Q: An exposed valine, beside a phenylalanine at the end of a helix, marks this site on bacterial 2-amino-4-hydroxy-6-hydroxymethyldihydropteridine pyrophosphokinase. Both helices of a 68-residue minibinder lie against it.

The target is MRAVLALGSNFGERESILSSAAEALNEIGEVVALSNFLDNRPVGGPPQPNFLNAVLILETQLEPEELLRVCQAIEGVFGRNRDVQSERWGPRTLDIDLISCDGVSYKSESLTLPHPRAAERTFVLAPWLEIDGAAYLPGAGPVVELLAKLAGRDTL

The starting binder is SRREMHADILRRLQRFLEFLERFVRILNEKDRPLDRGEARRRAEQNAQAFQDFRDFIEYMKELFRRNQ

Modelled complex:
Amino acid sequence: MRAVLALGSNFGERESILSSAAEALNEIGEVVALSNFLDNRPVGGPPQPNFLNAVLILETQLEPEELLRVCQAIEGVFGRNRDVQSERWGPRTLDIDLISCDGVSYKSESLTLPHPRAAERTFVLAPWLEIDGAAYLPGAGPVVELLAKLAGRDTL
Amino acid sequence: SRREMHADILRRLQRFLEFLERFVRILNEKDRPLDRGEARRRAEQNAQAFQDFRDFIEYMKELFRRNQ
């Protein structure tokens, strides 16, 4: 299975955290491409540290739900959960999103593929296009076209 | 073969767990807890995450055994 994963970190040693996550993923498959790390300023909302974002492509024999379990284990180590039940303290935040697996649609109670918000996220689309010039988001189209739409403005 | 593929997956899952366990020890040495309550909560979260992943590895072993 070929999976596209989006990584983000906004606290602590962000570069080391992303590199370590990629290294951990390489234990359960082969990371065949990893984008440069994109320093991304959050749009809107309260002030917060900038995210460092990346996209990687993983070849693995795991199924999508099994890969989700791996990603959740990595996030758990870095204290990524910022929800109401978070009792974790730490300077380390890591988010790992499954964007696409083999370009197919997949839906369960725990997982929706392709990622439902990827088409609107420059911090996913730009680094993905960097490592795959033919990147294609099922149901939404070529990543190069999606990214152009986000960068454009009204043409009137 | 399928048997070789299943063995490789299980070996990789075990190596992945060992990698995370080593990495947590390094992080805890460099980033000391603010207080005893935080240290306990962090340790409990890590222990639960590792146990959940061990249970997942056992699930995968049984799944592969049934599919041989």
């Amino acid at each position: 299975m070929r999976a596209v994963l989006a990584l983000g970190s906004n606290f602590g040693e962000r570069e080391s955290i992303l590199s370590s996550a990629a290294e951990a993923l390489n234990e359960i498959g082969e990371v065949v491409a990893l984008s440069n790390f994109l320093d991304n300023r959050p749009v809107g909302g309260p002030p917060q540290p900038n995210f460092l974002n990346a996209v990687l492509i993983l070849e693995t024999q795991l199924e999508p739900e099994e890969l989700l379990r791996v990603c959740q284990a990595i996030e758990g180590v870095f204290g990524r959960n910022r929800d109401v039940q978070s009792e974790r303290w730490g300077p380390r935040t890591l988010d790992i999103d499954l964007i696409s697996c083999d370009g197919v649609s997949y839906k369960s109670e725990s997982l929706t593929l392709p990622h439902p918000r990827a088409a609107e996220r420059t911090f996913v689309l730009a680094p993905w296009l960097e490592i795959d010039g033919a990147a294609y988001l099922p149901g939404a189209g070529p990543v190069v076209e999606l990214l152009a739409k986000l960068a454009g403005r009204d043409t009137l | 073969s399928r048997r070789e593929m299943h063995a490789d997956i299980l070996r990789r899952l075990q190596r992945f767990l060992e990698f995370l366990e080593r990495f947590v020890r390094i992080l805890n040495e460099k980033d000391r807890p603010l207080d005893r309550g935080e240290a306990r909560r962090r340790a409990e979260q890590n222990a639960q995450a590792f146990q959940d992943f061990r249970d997942f590895i056992e699930y995968m072993k049984e799944l592969f055994r049934r599919n041989q």

What kind of evidence is there for its variants?

A: Every complex is a computed model, and every binding outcome is a prediction drawn from it, not a measurement. Each variant is compared with the template, the best design so far.

Q: The binder's L20, on its first helix, rests on target A73 and V77. Does the L20F variant bind less well than the template?

A: Yes, far less well in the prediction. No reliable pose emerges, which suggests that the space against this target helix cannot take a ring.

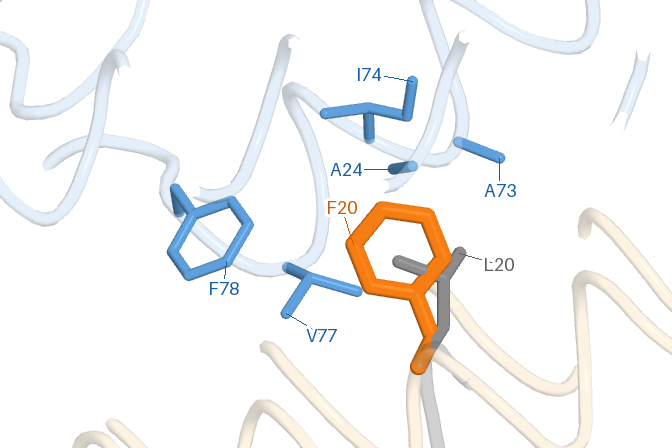
L20F near target A73, I74 and V77, with the old side chain gray, the new one orange and target residues blue. Dashes in these pictures mark polar contacts in a single prediction; some don't hold up in repeat predictions, and the text doesn't count them.

Q: Earlier in that helix, I9 touches target Q61. Tell me whether I9Y gains or loses affinity.

A: It loses predicted affinity. The binder shifts, Y9 meets target E66, and binder M5, R12 and L13 lose their packing on Q61, I28 and L62. Tyrosine is probably too large for the original fit.

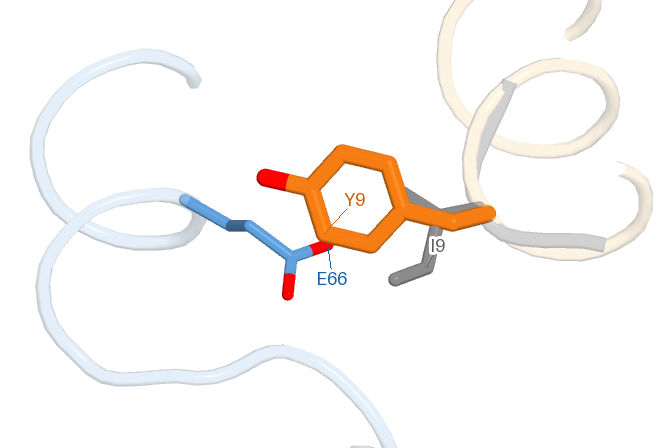
I9Y and target E66, with the old binder laid onto the new pose.

Q: Binder V24 sits against the target's exposed valine, V77. Does V24K hurt binding?

A: Yes, it hurts modeled binding badly, leaving no trustworthy pose. A long, charged side chain likely suits this nonpolar contact poorly.

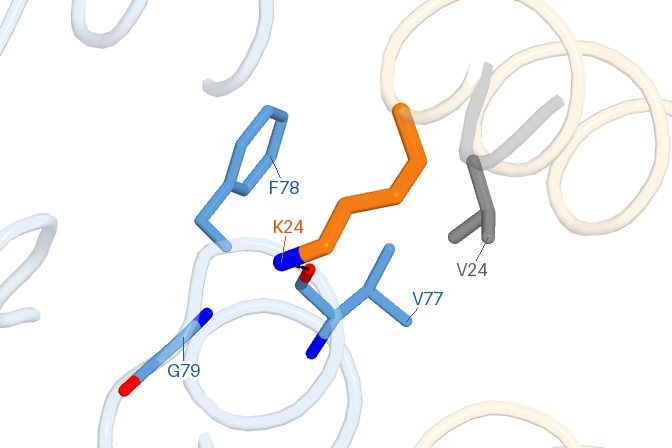
V24K beside target V77, F78 and G79.

Q: F16, midway along the first helix, reaches target A24, E27, I28, V70, A73 and I74. Up, down, or flat: binding after F16L?

A: Up, by prediction, and F16L enters the template. L16 keeps A24, E27 and I28, while binder L13, L20 and F53 lose contact with L62, A73 and V70, respectively. Thinner packing does not explain a gain, though leucine may fit between the target helices with less crowding.

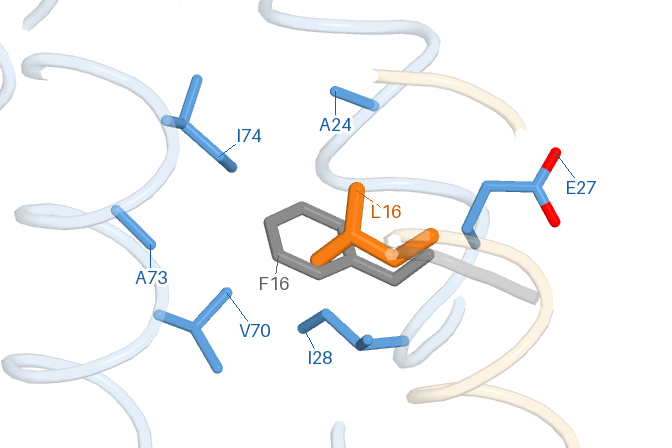
F16L among target A24, E27, I28, V70, A73 and I74.

Q: Binder L13 now only grazes target I28 and V70. True or false: relative to the template, L13H would favor binding.

A: False; it is predicted to disfavor binding strongly, and the binder finds no dependable placement. The surroundings are nonpolar, so a polar ring may be costly even where contact is light.

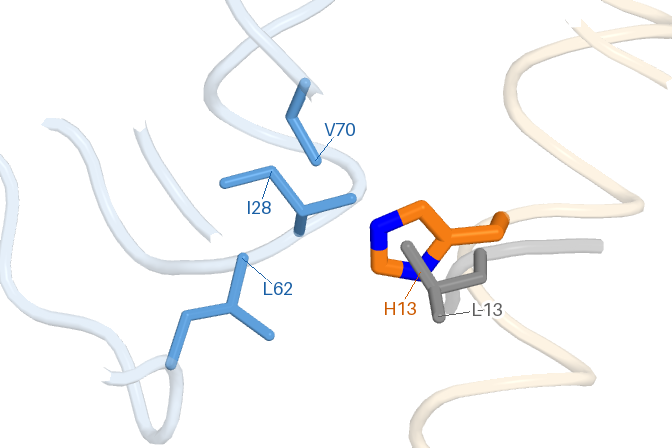
L13H near target I28, L62 and V70.

Q: Back at binder I9, which leans on target Q61, does I9Q reduce affinity?

A: Yes, computed affinity seems to fall sharply. Q9 still touches Q61 and hydrogen-bonds to its backbone, but binder R12 loses its bond to the backbone of target E27. Taken with I9Y, this suggests that a compact, nonpolar side chain matters more here than a new hydrogen bond.

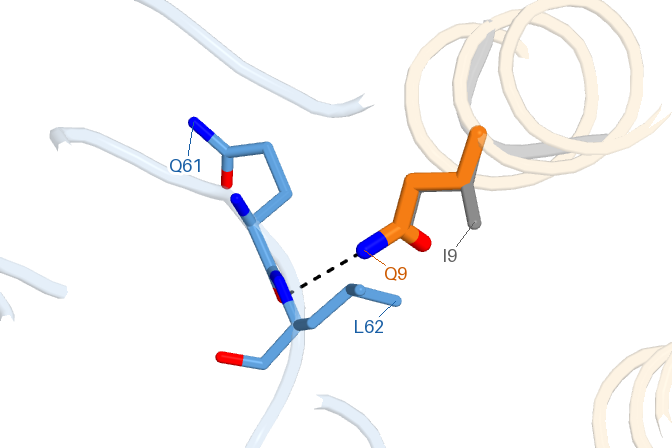
I9Q beside target Q61 and L62.

Q: N46, on the binder's second helix, has no lasting target contact. Does the N46R variant bind less well than the template?

A: No, it is predicted to bind better, and the mutation is kept. R46 lies on target V77 and hydrogen-bonds to its backbone. Binder K30 gains a salt bridge to target E13, while L16 leaves E27. Arginine's length probably lets it reach the end of the target helix, where backbone carbonyls are available.

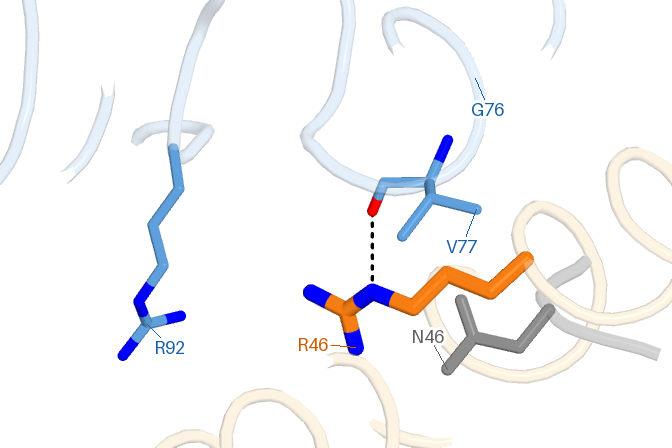
N46R with target G76, V77 and R92.

Q: M5, near the binder's N-terminus, touches target Q61. Tell me whether M5S gains or loses affinity.

A: It loses affinity in the model. S5 makes no stable contact, presumably because it is too short to reach that loop.

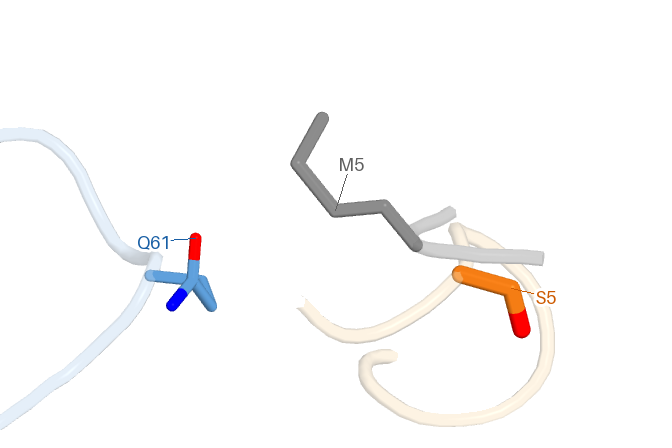
M5S near target Q61.

Q: On the first helix, F23 contacts target S20 and F78. Does F23Q hurt binding?

A: No, it is predicted to help, so F23Q joins the template. Q23 keeps F78 and gives up S20. The contacts offer no clear reason, but a flexible, polar side chain may suit this edge of the site better than a ring.

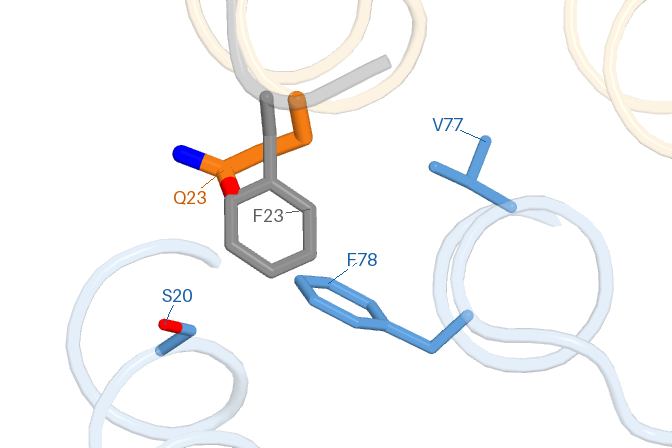
F23Q with target S20, V77 and F78.

Q: Binder V24 still rests on target V77. Up, down, or flat: binding after V24W?

A: Down, in the prediction. Despite its size, W24 only brushes V77. Along with V24K, that points to a need for something both small and nonpolar.

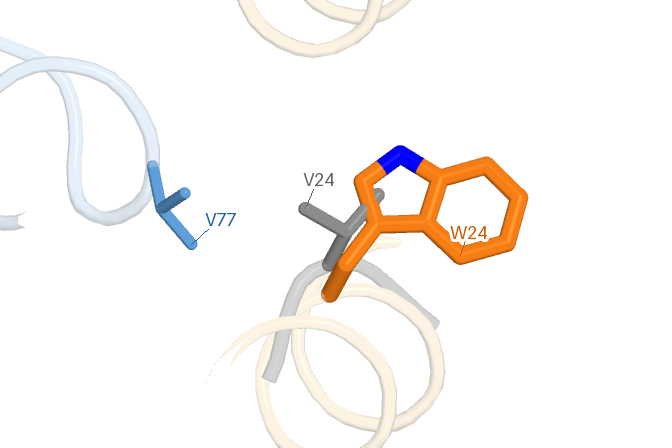
V24W beside target V77.

Q: D8, on the first helix, hardly reaches target Q61. True or false: D8Y would favor binding.

A: False; predicted binding is about the same, and the template keeps D8. Y8 settles on Q61, binder R12 bonds to the backbone of target N26, and L16 and F19 touch target E27. These additions along the rim apparently count for little.

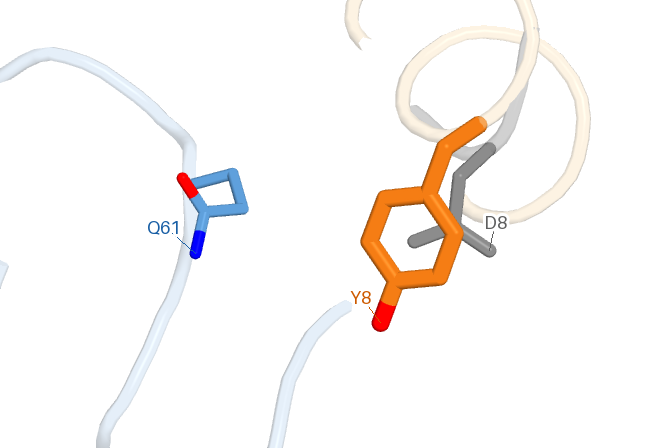
D8Y beside target Q61.

Q: On the second helix, A49 lies against target G76. Does A49L reduce affinity?

A: Yes, modeled affinity seems to decrease. L49 still touches G76, but binder R46 loses its packing on target V77. Glycine lets a helix approach closely, and the extra bulk may spoil that approach.

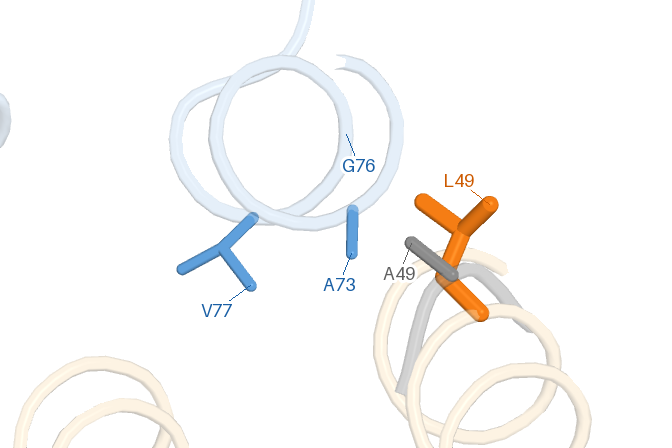
A49L near target A73, G76 and V77.

Q: Binder Q45, a turn away, hydrogen-bonds to the backbone of target R80. Does the Q45R variant bind less well than the template?

A: No, it is expected to bind about as well, and Q45 stays. R45 loses the bond and skims target D83 and S86. Binder F19 gains target S20, while binder R42 nears the similarly charged target R92. Gains and losses may cancel.

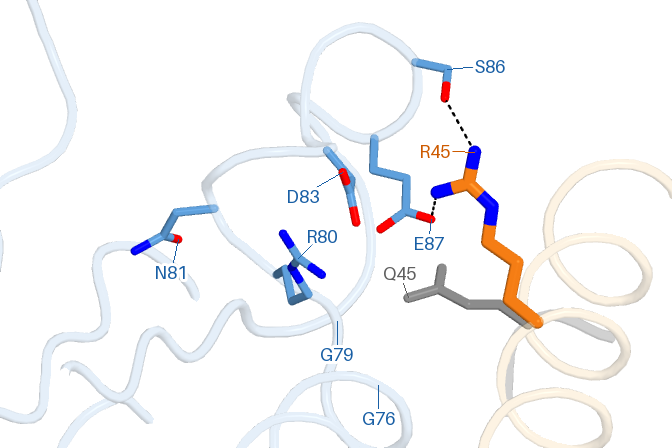
Q45R with target residues including R80, D83 and S86.

Q: The template's Q23 touches target F78. Tell me whether Q23H gains or loses affinity.

A: It loses computed affinity. H23 keeps F78, but binder L27 comes off that residue and L16 comes off target V70. Both histidine and phenylalanine trail glutamine, so a rigid ring here may hinder how the helix settles.

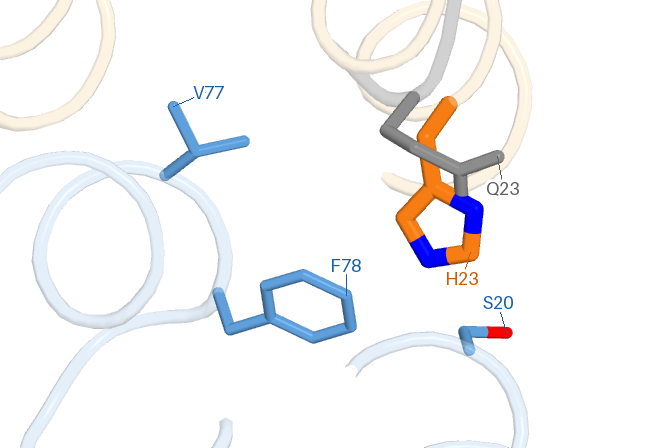
Q23H with target S20, V77 and F78.

Q: In this template, the first helix's R12 lies on target I28 and hydrogen-bonds to the backbone of G29. Does R12K hurt binding?

A: No, predicted binding is essentially unchanged, and R12 remains. K12 keeps I28 and bonds to target Q61 instead. Elsewhere, target R92 forms a salt bridge with binder D31 but also comes near the positive R42 and R46. Either long, basic side chain seems able to serve.

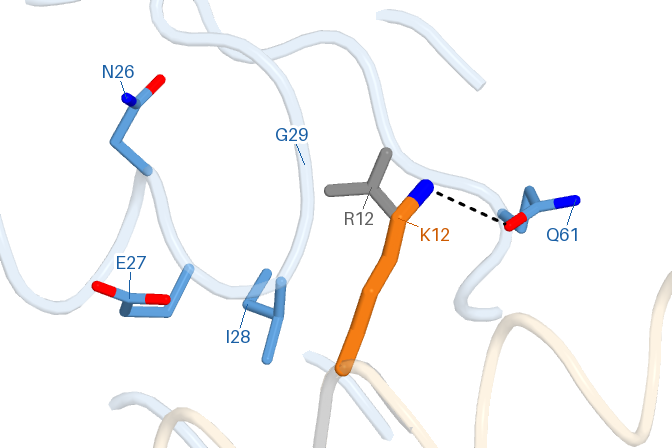
R12K among target N26, E27, I28, G29 and Q61.

Q: F53, on the second helix, contacts target A73. Up, down, or flat: binding after F53Q?

A: Flat, as modeled, so the mutation is not carried forward. Q53 still meets A73, while binder L16 gains target I74 and F56 gains V70. The ring appears dispensable.

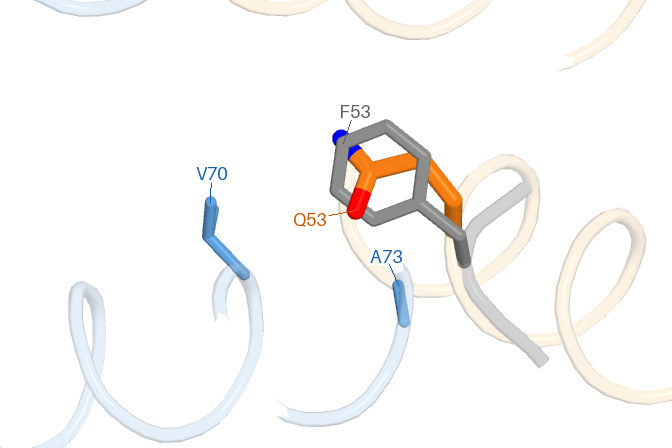
F53Q near target V70 and A73.

Q: Binder L13 makes only glancing contact with target I28 and V70. Does L13F reduce affinity?

A: No, predicted affinity seems steady, and L13 stays. F13 presses on target I28 and L62, and binder I9, F19 and L27 pick up L62, S20 and R92, respectively. Since this ring is tolerated, histidine's problem is probably polarity rather than size.

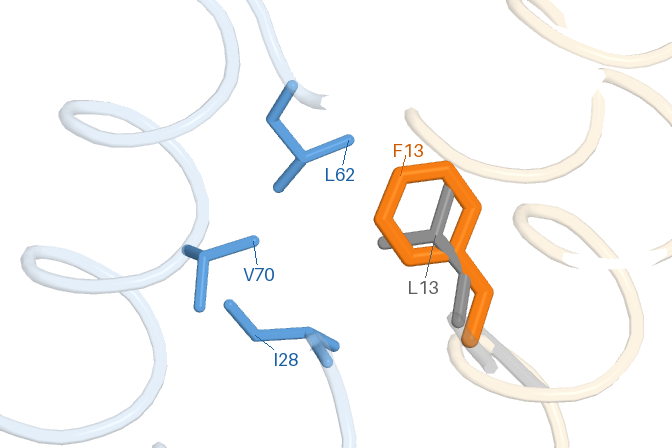
L13F near target I28, L62 and V70.

Q: Which design ranks best overall?

A: The F16L+F23Q+N46R variant, which is predicted to bind far better than the starting design and has a confidently modeled interface.

Its sequence is SRREMHADILRRLQRLLEFLERQVRILNEKDRPLDRGEARRRAEQRAQAFQDFRDFIEYMKELFRRNQ

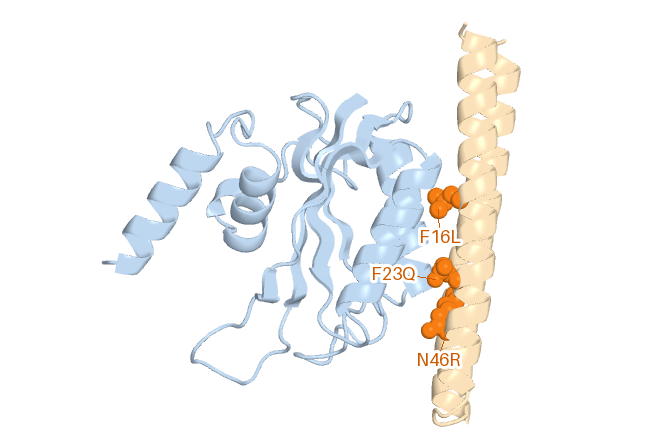
The whole final complex, with the target pale blue, the binder pale orange and the side chains of F16L+F23Q+N46R as orange spheres.

Q: What does this target want from a binder?

A: The predictions favor moderately sized, nonpolar side chains at the center: L16 against target A24, I28 and V70, L20 against A73, I74 and V77, and V24 and L27 around V77 and F78. Toward the target's Q61 loop, they favor the reach of M5, an aliphatic I9, a long basic residue at binder position 12 and a nonpolar one at 13.

At the other end, they favor a flexible Q23 beside target F78 and an R46 that reaches the V77 backbone, accompanied by a salt bridge from binder K30 to target E13. The second helix does better with a small A49 over target G76. Binder F19 touches target E23 and A24, and F56 and M60 touch E66, though no variant tests those positions.

The models disfavor added bulk at binder positions 9, 20, 24 and 49, polar or charged replacements at 9, 13 and 24, a short side chain at 5, and rings at 23. Extra contacts alone do not raise predicted affinity, and a good fit appears to matter more.